The site considered here on the phosphocarrier protein HPr, from a Gammaproteobacteria bacterium, poses a problem of mixed chemistry. Its helices present small and aliphatic side chains among glutamates and arginines, while the adjoining loops add aromatic rings and further charge. A binder has to cover the nonpolar surface without burying polar groups that are left with no partner.

Target sequence: MSEPMVIRHCCKIVNNHGLHTRSAAAIVELAKRFQCSIVLSSDKGESDATDMLRLMLLEASIDKEICIEASGEGAKEAVIAMTELIETGFGE

Starting nanobody: EVQLVESGGGLVQAGGSLRLSCVASGISLKNKLLAWYRQPPGNERDWVATIVRTVPVYADSVKGRFTVSRDNAKNTLYLQMNSLEPEDTATYYCWDLVNMIWGQGTLVTVSS

A model of the two together, with the target as the first chain:
């Protein structure tokens, strides 16, 4: 059993507009509140959760898989909160 | 018409407690990214707490003293403020980040 230095979880985009300017802003705003490193990834690449331009390059449309990885203090809570944001459709 | 209305502010002595409410109309708060902010007199608006669904996160200055919660049946966001200090004096706002809706605010004054 490896010690979890990185917490990882994958989920699907559920909102029609996917990852766009407003939803990327929501990701950034939530990520800023945690003390840990958070990275989001798709089949198109990866982005720090605080990098708005790179987040939009993930091209995450409805039904696409997005994976969340976090490390550091509060990583488990950060992954759960980010998963909740994505699975609620970014509050849209 | 969509509105967020904060209430529960007032004058309280240091060490006291208050519970703020933010009641929404015209929209459901269920599954929204919600936050509390505060604006001390003559200062900029500061972040206090955020909640998506189950996981709250707090500013360091309020950790252990403030608790955010939501009651979806009442369409209400709460902020329980304990062990209040004069530095907590501010107008408190609730915020729905994604839909860009602010309330009008409720004033909390903490006297020493």
């Amino acid at each position: 059993m490896s010690e979890p230095m990185v917490i990882r979880h994958c989920c699907k985009i559920v909102n029609n507009h996917g990852l766009h300017t407003r939803s990327a802003a929501a990701i950034v705003e939530l990520a800023k509140r945690f003390q840990c490193s958070i990275v989001l990834s798709s089949d198109k690449g990866e982005s720090d959760a605080t990098d708005m331009l790179r987040l939009m390059l993930l091209e995450a449309s409805i039904d696409k898989e997005i994976c969340i990885e976090a490390s550091g203090e509060g990583a488990k809570e950060a992954v759960i909160a980010m998963t909740e944001l994505i699975e609620t459709g970014f509050g849209e | 018409e969509v509105q967020l209305v904060e209430s529960g502010g007032g004058l309280v002595q240091a060490g006291g407690s208050l519970r703020l409410s933010c009641v929404a109309s015209g929209i459901s708060l269920k599954n929204k990214l919600l936050a509390w902010y505060r604006q001390p007199p003559g200062n900029e608006r500061d972040w206090v707490a955020t909640i998506v669904r189950t996981v709250p996160v707090y500013a360091d200055s309020v950790k252990g003293r403030f608790t955010v919660s939501r009651d979806n049946a009442k369409n209400t966001l709460y902020l329980q403020m304990n062990s209040l200090e004069p530095e907590d004096t501010a107008t408190y706002y609730c915020w729905d980040l994604v839909n860009m809706i602010w309330g009008q605010g409720t004033l909390v004054t903490v006297s020493s």

Residues are numbered sequentially along each chain, not by an antibody scheme, and every edit refers to the binder. All structures and outcomes below came from a structural model and, although plausible, remain untested predictions.

In the starting complex, Leu33 of the binder's CDR1 rested on target Ala26 and Leu85, and CDR2 lay along the helix bearing target Glu84. Framework Tyr37 hydrogen-bonded to target Glu29 and Arg33, while CDR3 contributed Leu97 and Val98. Each variant was built from, and compared with, the best design up to that point, termed the incumbent.

## Variant 1

Val98Tyr, in CDR3, gave a higher predicted affinity. Valine had packed against target Arg22 and Gly91. Tyrosine kept that packing, extended it to target His20, Phe90 and Glu92, hydrogen-bonded to His20 and Glu92, and gained a backbone hydrogen bond with Arg22. A large ring with a polar tip probably suited loops that offer both nonpolar surface and hydrogen-bonding partners. The variant became the incumbent.

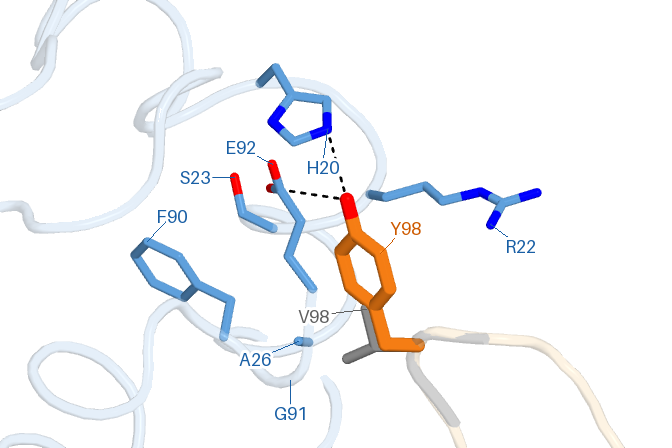
Val98Tyr, with the old side chain in gray, the new one in orange and target residues, including His20, Arg22, Phe90 and Glu92, in blue. Only one of the repeated predictions is pictured each time, with dashes for its possible hydrogen bonds; the text follows the consensus of the predictions, so the two can differ.

## Variant 2

Predicted affinity was lower with Tyr98Arg. Arginine formed a salt bridge with target Glu92, but gave up the contacts with His20 and Phe90 and placed its positive charge near target Arg22. Repulsion and lost packing apparently outweighed the new ion pair, and Tyr98 was retained.

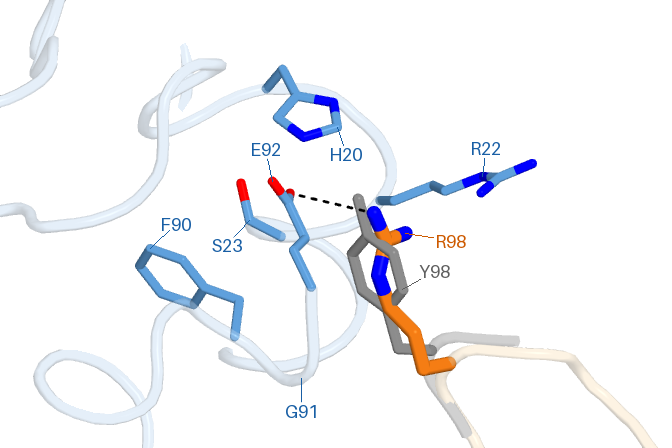
Tyr98Arg among target His20, Arg22, Phe90 and Glu92.

## Variant 3

The combination Asn31Thr + Lys32Arg + Arg53Gly + Tyr98Ile had a much lower predicted affinity and was discarded. In CDR1, Thr31 still touched target Thr88, and Arg32 traded packing on target Gly91 for a hydrogen bond to its backbone. In CDR2, Gly53 kept the backbone hydrogen bond with target Glu84 but lost the packing. Ile98 held only target Phe90 and the backbone bond with Arg22. Losing the tyrosine's reach was a plausible cause, although no edit was isolated.

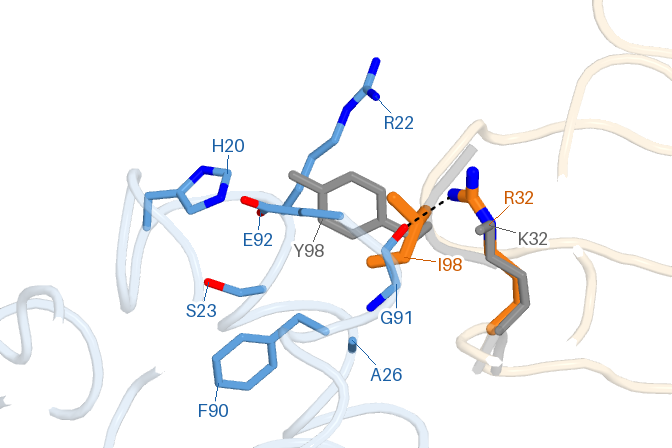
Tyr98Ile and Lys32Arg beside target His20, Arg22, Phe90, Gly91 and Glu92.

## Variant 4

Leu33Met left predicted affinity essentially unchanged. The flexible methionine stayed on target Leu85 and exchanged Ala26 for Glu29 and Leu30. One nonpolar contact surface seems to have replaced another of similar worth, and the incumbent kept its leucine.

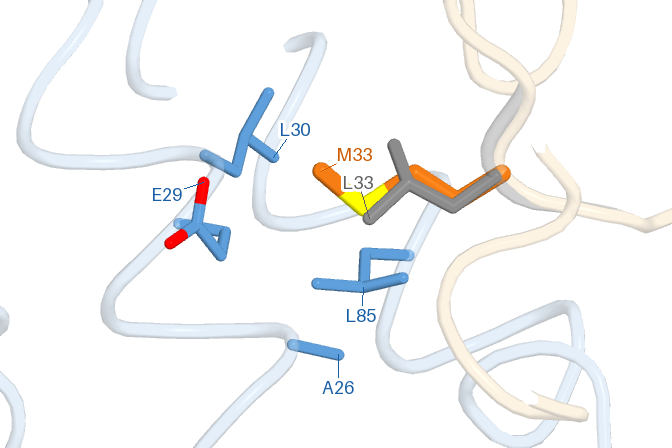
Leu33Met with target Ala26, Glu29, Leu30 and Leu85.

## Variant 5

For Leu33Ile + Val52Gly + Thr54Leu + Tyr98His, predicted affinity was far lower, and the variant was dropped. The binder could not be placed reliably, so only the former contacts offered clues. Glycine removed the CDR2 valine that had packed on target Glu84 and Leu85, leucine lacked the hydroxyl with which Thr54 had bonded to Glu84, and histidine shortened the reach of position 98. Any of these, or the branching at position 33, could have contributed.

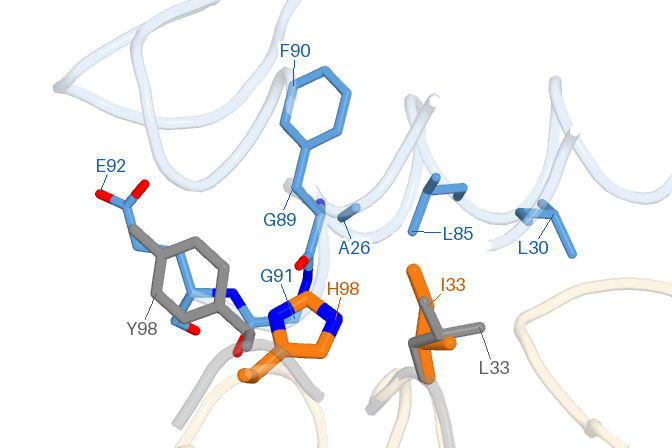
Tyr98His and Leu33Ile, overlaid on the incumbent's pose, near target Ala26, Leu85, Phe90 and Glu92.

## Variant 6

Thr54Asp + Tyr98Phe led to a lower predicted affinity. Whereas Thr54 had hydrogen-bonded to target Glu84, aspartate made no lasting contact, perhaps because the carboxylates repelled each other. The binder's Arg53 instead formed a salt bridge with Glu84. Phe98 still packed on target Arg22, Gly91 and Glu92 but, lacking a hydroxyl, lost the hydrogen bonds to His20 and Glu92. Either edit could explain the result, and neither was kept.

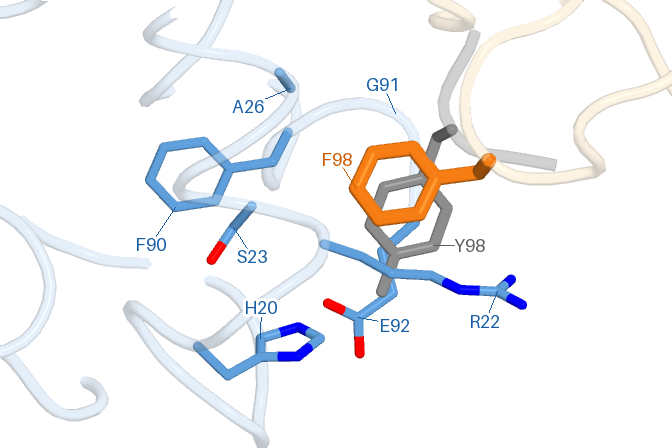
Tyr98Phe beside target His20, Arg22, Ser23 and Glu92.

## Variant 7

A far lower predicted affinity followed Thr54Asp + Leu97Lys + Tyr98Ser + Met100Asp, so the incumbent stood. No dependable binding geometry emerged. The edits removed the ring at position 98, again put an acid where Thr54 had met target Glu84, and introduced a charge where Leu97 had covered target Ala26 and Glu29. Met100, also in CDR3, had only grazed target Arg22. The loss of nonpolar bulk from CDR3 was a possible cause.

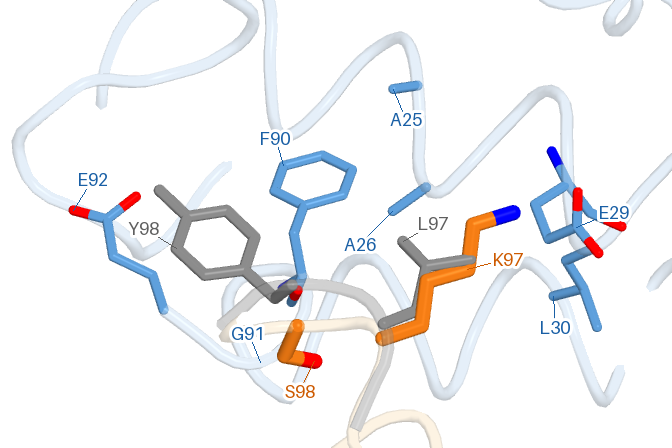
Tyr98Ser and Leu97Lys, superimposed on the incumbent's pose, with target Ala26, Glu29, Phe90 and Glu92.

## Variant 8

With Leu33Met + Leu97Phe, predicted affinity was higher, and both edits were carried forward. Phe97 preserved the leucine's packing on target Ala26 and Glu29 and extended it to Ala25, while Met33 spanned target Ala26, Glu29, Leu30 and Leu85. Elsewhere, the binder's Arg53 gained a salt bridge with target Glu87, and Tyr98 lost its hydrogen bond to target His20. Because Leu33Met alone had been neutral, the gain probably depended on the phenylalanine, whose broad ring could lie over the low surface left by the alanines.

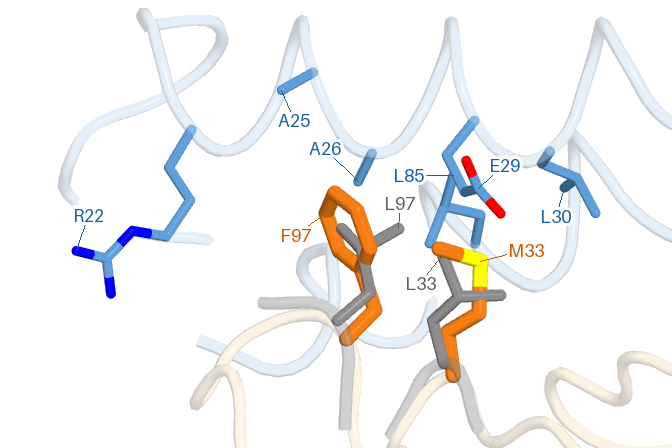
Leu33Met and Leu97Phe against target Ala25, Ala26, Glu29, Leu30 and Leu85.

## Variant 9

Thr54Lys made no appreciable difference to predicted affinity and was not adopted. The side-chain hydrogen bond to target Glu84 disappeared, the backbone hydrogen bond persisted, and lysine formed no salt bridge. The threonine hydroxyl therefore appeared dispensable, which suggested that any harm from aspartate here had come from more than losing it.

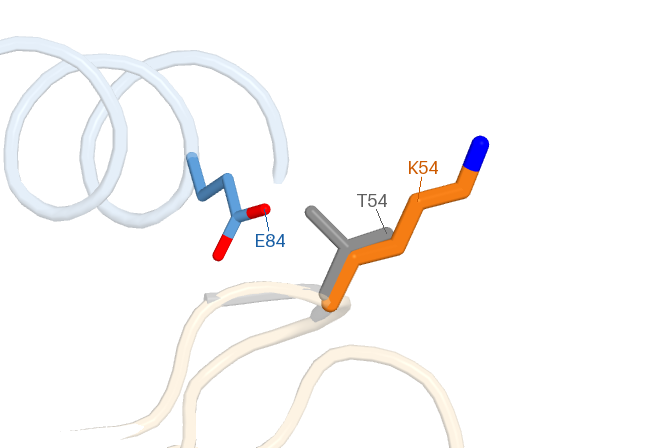
Thr54Lys next to target Glu84.

## Variant 10

Predicted affinity was much lower for Lys32Arg + Val55Lys + Phe97Trp + Tyr98Leu, which was set aside. The model settled on no credible complex. In the incumbent, Lys32 had touched target Gly91, and Val55 of CDR2 had packed on target Glu77 and Ile80. Lysine may have suited the latter contact poorly, tryptophan may have been too large over target Ala25 and Ala26, and leucine removed the ring beside target Arg22 and Glu92. These possibilities could not be separated.

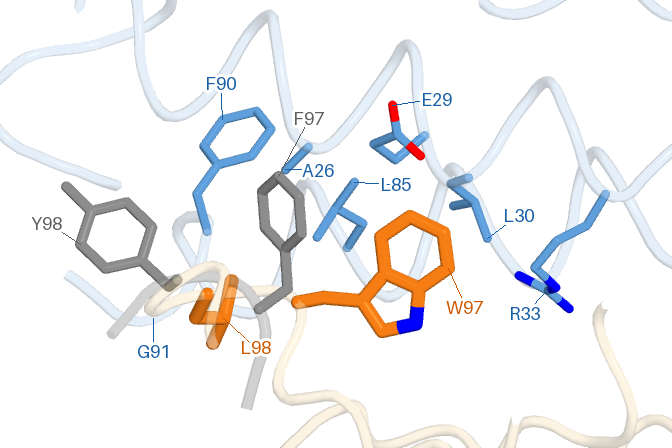
Phe97Trp and Tyr98Leu with target Ala26, Glu29, Phe90 and Gly91.

## Variant 11

Met33Val + Thr54His was predicted to have far lower affinity and was not kept. Valine only brushed target Leu85, Phe90 and Gly91, giving up the methionine's packing on Ala26, Glu29 and Leu30. His54 had no persistent contact, and the backbone hydrogen bonds from binder positions 53 and 54 to target Glu84 were both lost. A looser fit in CDR1 and CDR2 together may have accounted for the decline.

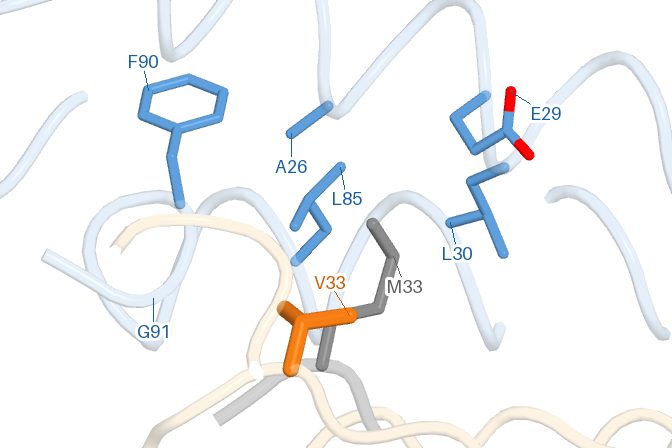
Met33Val among target Ala26, Glu29, Leu30, Leu85 and Phe90.

## Variant 12

The single edit Met100Asp resulted in lower predicted affinity, leaving the incumbent in place. Neither residue made stable contact with the target, and the only change was added packing of the binder's Tyr98 on target Phe90. The contacts did not explain this outcome.

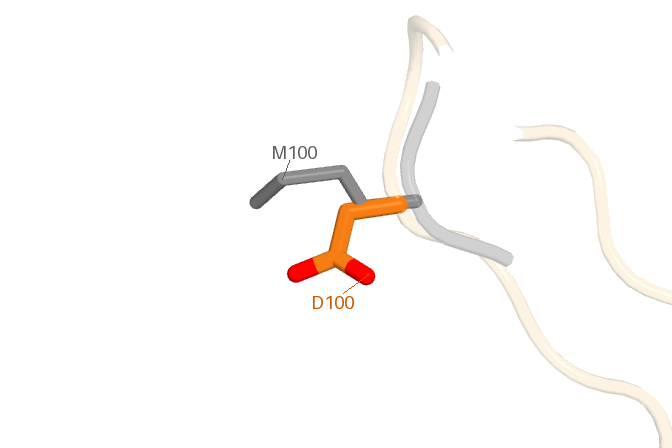
Met100Asp, with no target residue near enough to be shown.

## Variant 13

Met33Pro + Arg53Gly + Thr54Lys + Met100Asp yielded a higher predicted affinity and became the incumbent. Proline left target Ala26, Glu29 and Leu30 and packed on Leu85 and Phe90. Gly53 gave up the arginine's contacts with target Glu84 and Glu87 and scarcely met the surface. Lys54 kept the backbone hydrogen bond to Glu84, and Asp100 remained out of contact. The binder's Val52, Val55 and Trp95 gained packing on target Ala81, Glu84 and Glu29, respectively, although Tyr37 and Val57 lost contact with target Arg33.

Alone, Thr54Lys had been neutral and Met100Asp unfavorable. The gain may thus have come from proline and glycine letting the loops settle differently, but it could be assigned only to the whole combination.

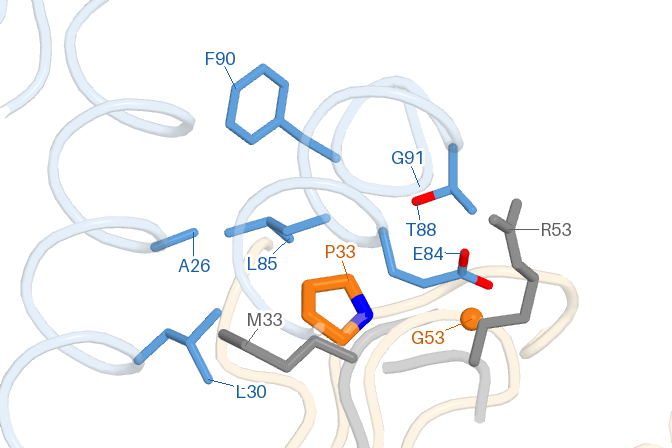
Met33Pro and Arg53Gly near target Glu84, Leu85, Thr88 and Phe90.

## Variant 14

With Lys32Tyr + Pro33Glu + Gly53Arg + Val55Tyr, predicted affinity was far lower, and the edits were discarded. The binder's position was too uncertain to assign contacts. Tyr32 replaced a lysine that had hydrogen-bonded to the backbone of target Gly91. Glutamate put a charge where proline had met target Leu85 and Phe90, and Tyr55 may have crowded target Ile80 and Ala81. Arg53 had been accommodated in earlier incumbents, making it a less obvious cause.

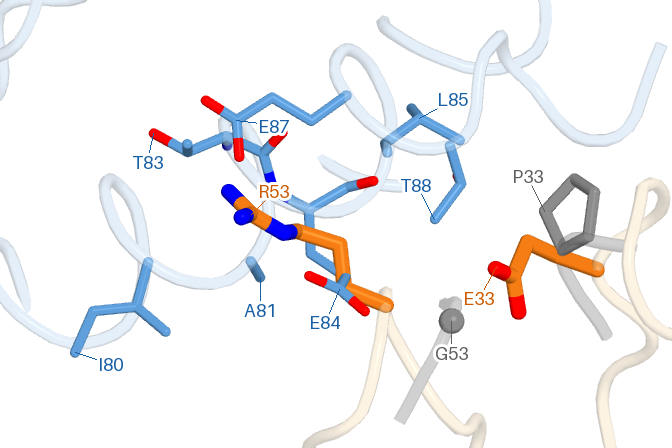
Pro33Glu and Gly53Arg, laid onto the incumbent's pose, with target Glu84, Leu85, Glu87 and Thr88.

## Variant 15

Gly53His + Tyr98Lys likewise had a much lower predicted affinity, and the incumbent was retained. No reliable pose was obtained. Histidine added bulk where glycine had lightly touched target Glu84 and Thr88. Lysine replaced a tyrosine that had hydrogen-bonded to target His20 and packed on Arg22, Ser23, Phe90 and Glu92. As with arginine earlier, a positive charge near Arg22 may have been unfavorable, though its effect was not isolated here.

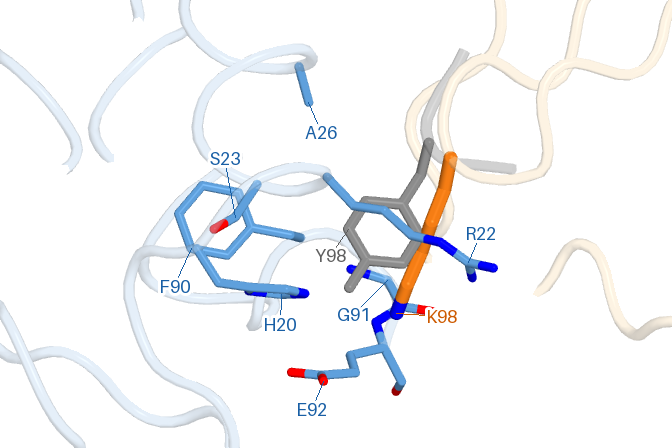
Tyr98Lys, placed on the incumbent's pose, beside target His20, Arg22, Phe90 and Glu92.

## Variant 16

Asn31Ser + Gly53Trp + Phe97Val + Tyr98Asn gave a far lower predicted affinity and was not adopted. Again the complex could not be modelled with confidence. The edits shortened the residue touching target Thr88, placed a large ring near target Glu84, and removed the CDR3 rings that had covered target Ala26, Glu29, Arg22 and Phe90. Lost aromatic packing was a reasonable, though unproven, explanation.

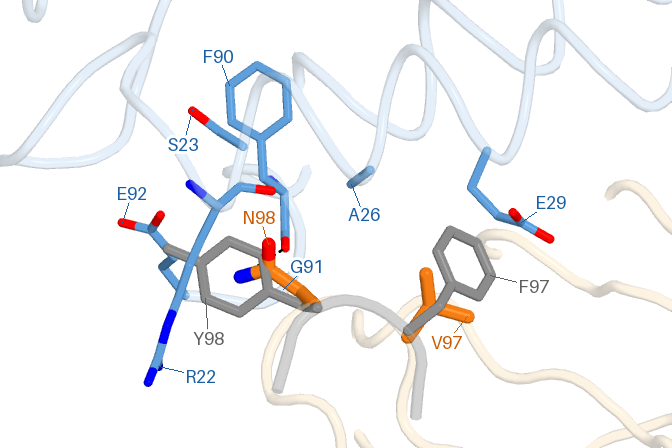
Tyr98Asn and Phe97Val with target Arg22, Ala26, Glu29 and Phe90.

## The resulting design

Variant 13 was the best design overall, with a confidently modelled interface and a far higher predicted affinity than the starting nanobody. Relative to the start, it carried Leu33Pro + Arg53Gly + Thr54Lys + Leu97Phe + Val98Tyr + Met100Asp.

Final sequence: EVQLVESGGGLVQAGGSLRLSCVASGISLKNKPLAWYRQPPGNERDWVATIVGKVPVYADSVKGRFTVSRDNAKNTLYLQMNSLEPEDTATYYCWDFYNDIWGQGTLVTVSS

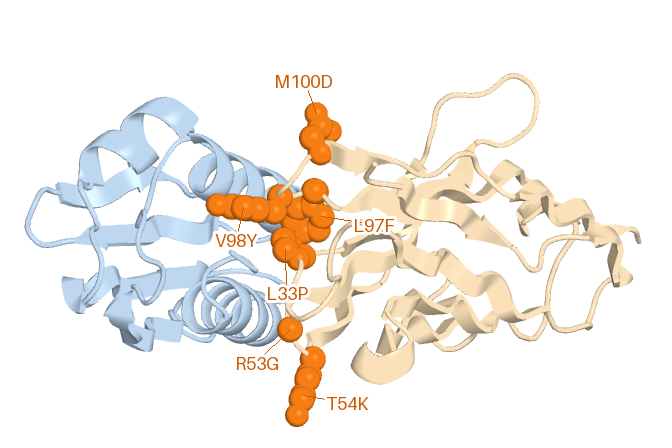
The final complex, with the target in pale blue, the binder in pale orange and the side chains that differ from the start as orange spheres.

The predictions favored, above all, a pair of aromatic residues in CDR3. Tyrosine at binder position 98 supplied a ring for target Arg22 and Phe90 and a hydroxyl for nearby polar groups, and every variant that replaced it fared worse, though mostly alongside other edits. Phenylalanine at position 97 covered target Ala26 and Glu29. Position 33 suited a nonpolar residue on target Leu85: leucine, methionine and proline all served, whereas the variants containing valine or isoleucine did poorly.

In CDR2, the favored designs kept Val52 and Val55 against the target helix bearing Ile80, Ala81 and Leu85, together with a backbone hydrogen bond from position 54 to target Glu84, which either threonine or lysine could supply. Binder Lys32 on target Gly91, and framework Tyr37 and Trp47 on target Glu29 and Arg33, completed the interface. The predictions argued against positive charge at position 98 and, less certainly, against acid at position 54, charge on the nonpolar contacts at 33, 55 and 97, and large rings at 53 or 55. Overall, they favored close packing and hydrogen bonding over salt bridges, despite the many charges at this site.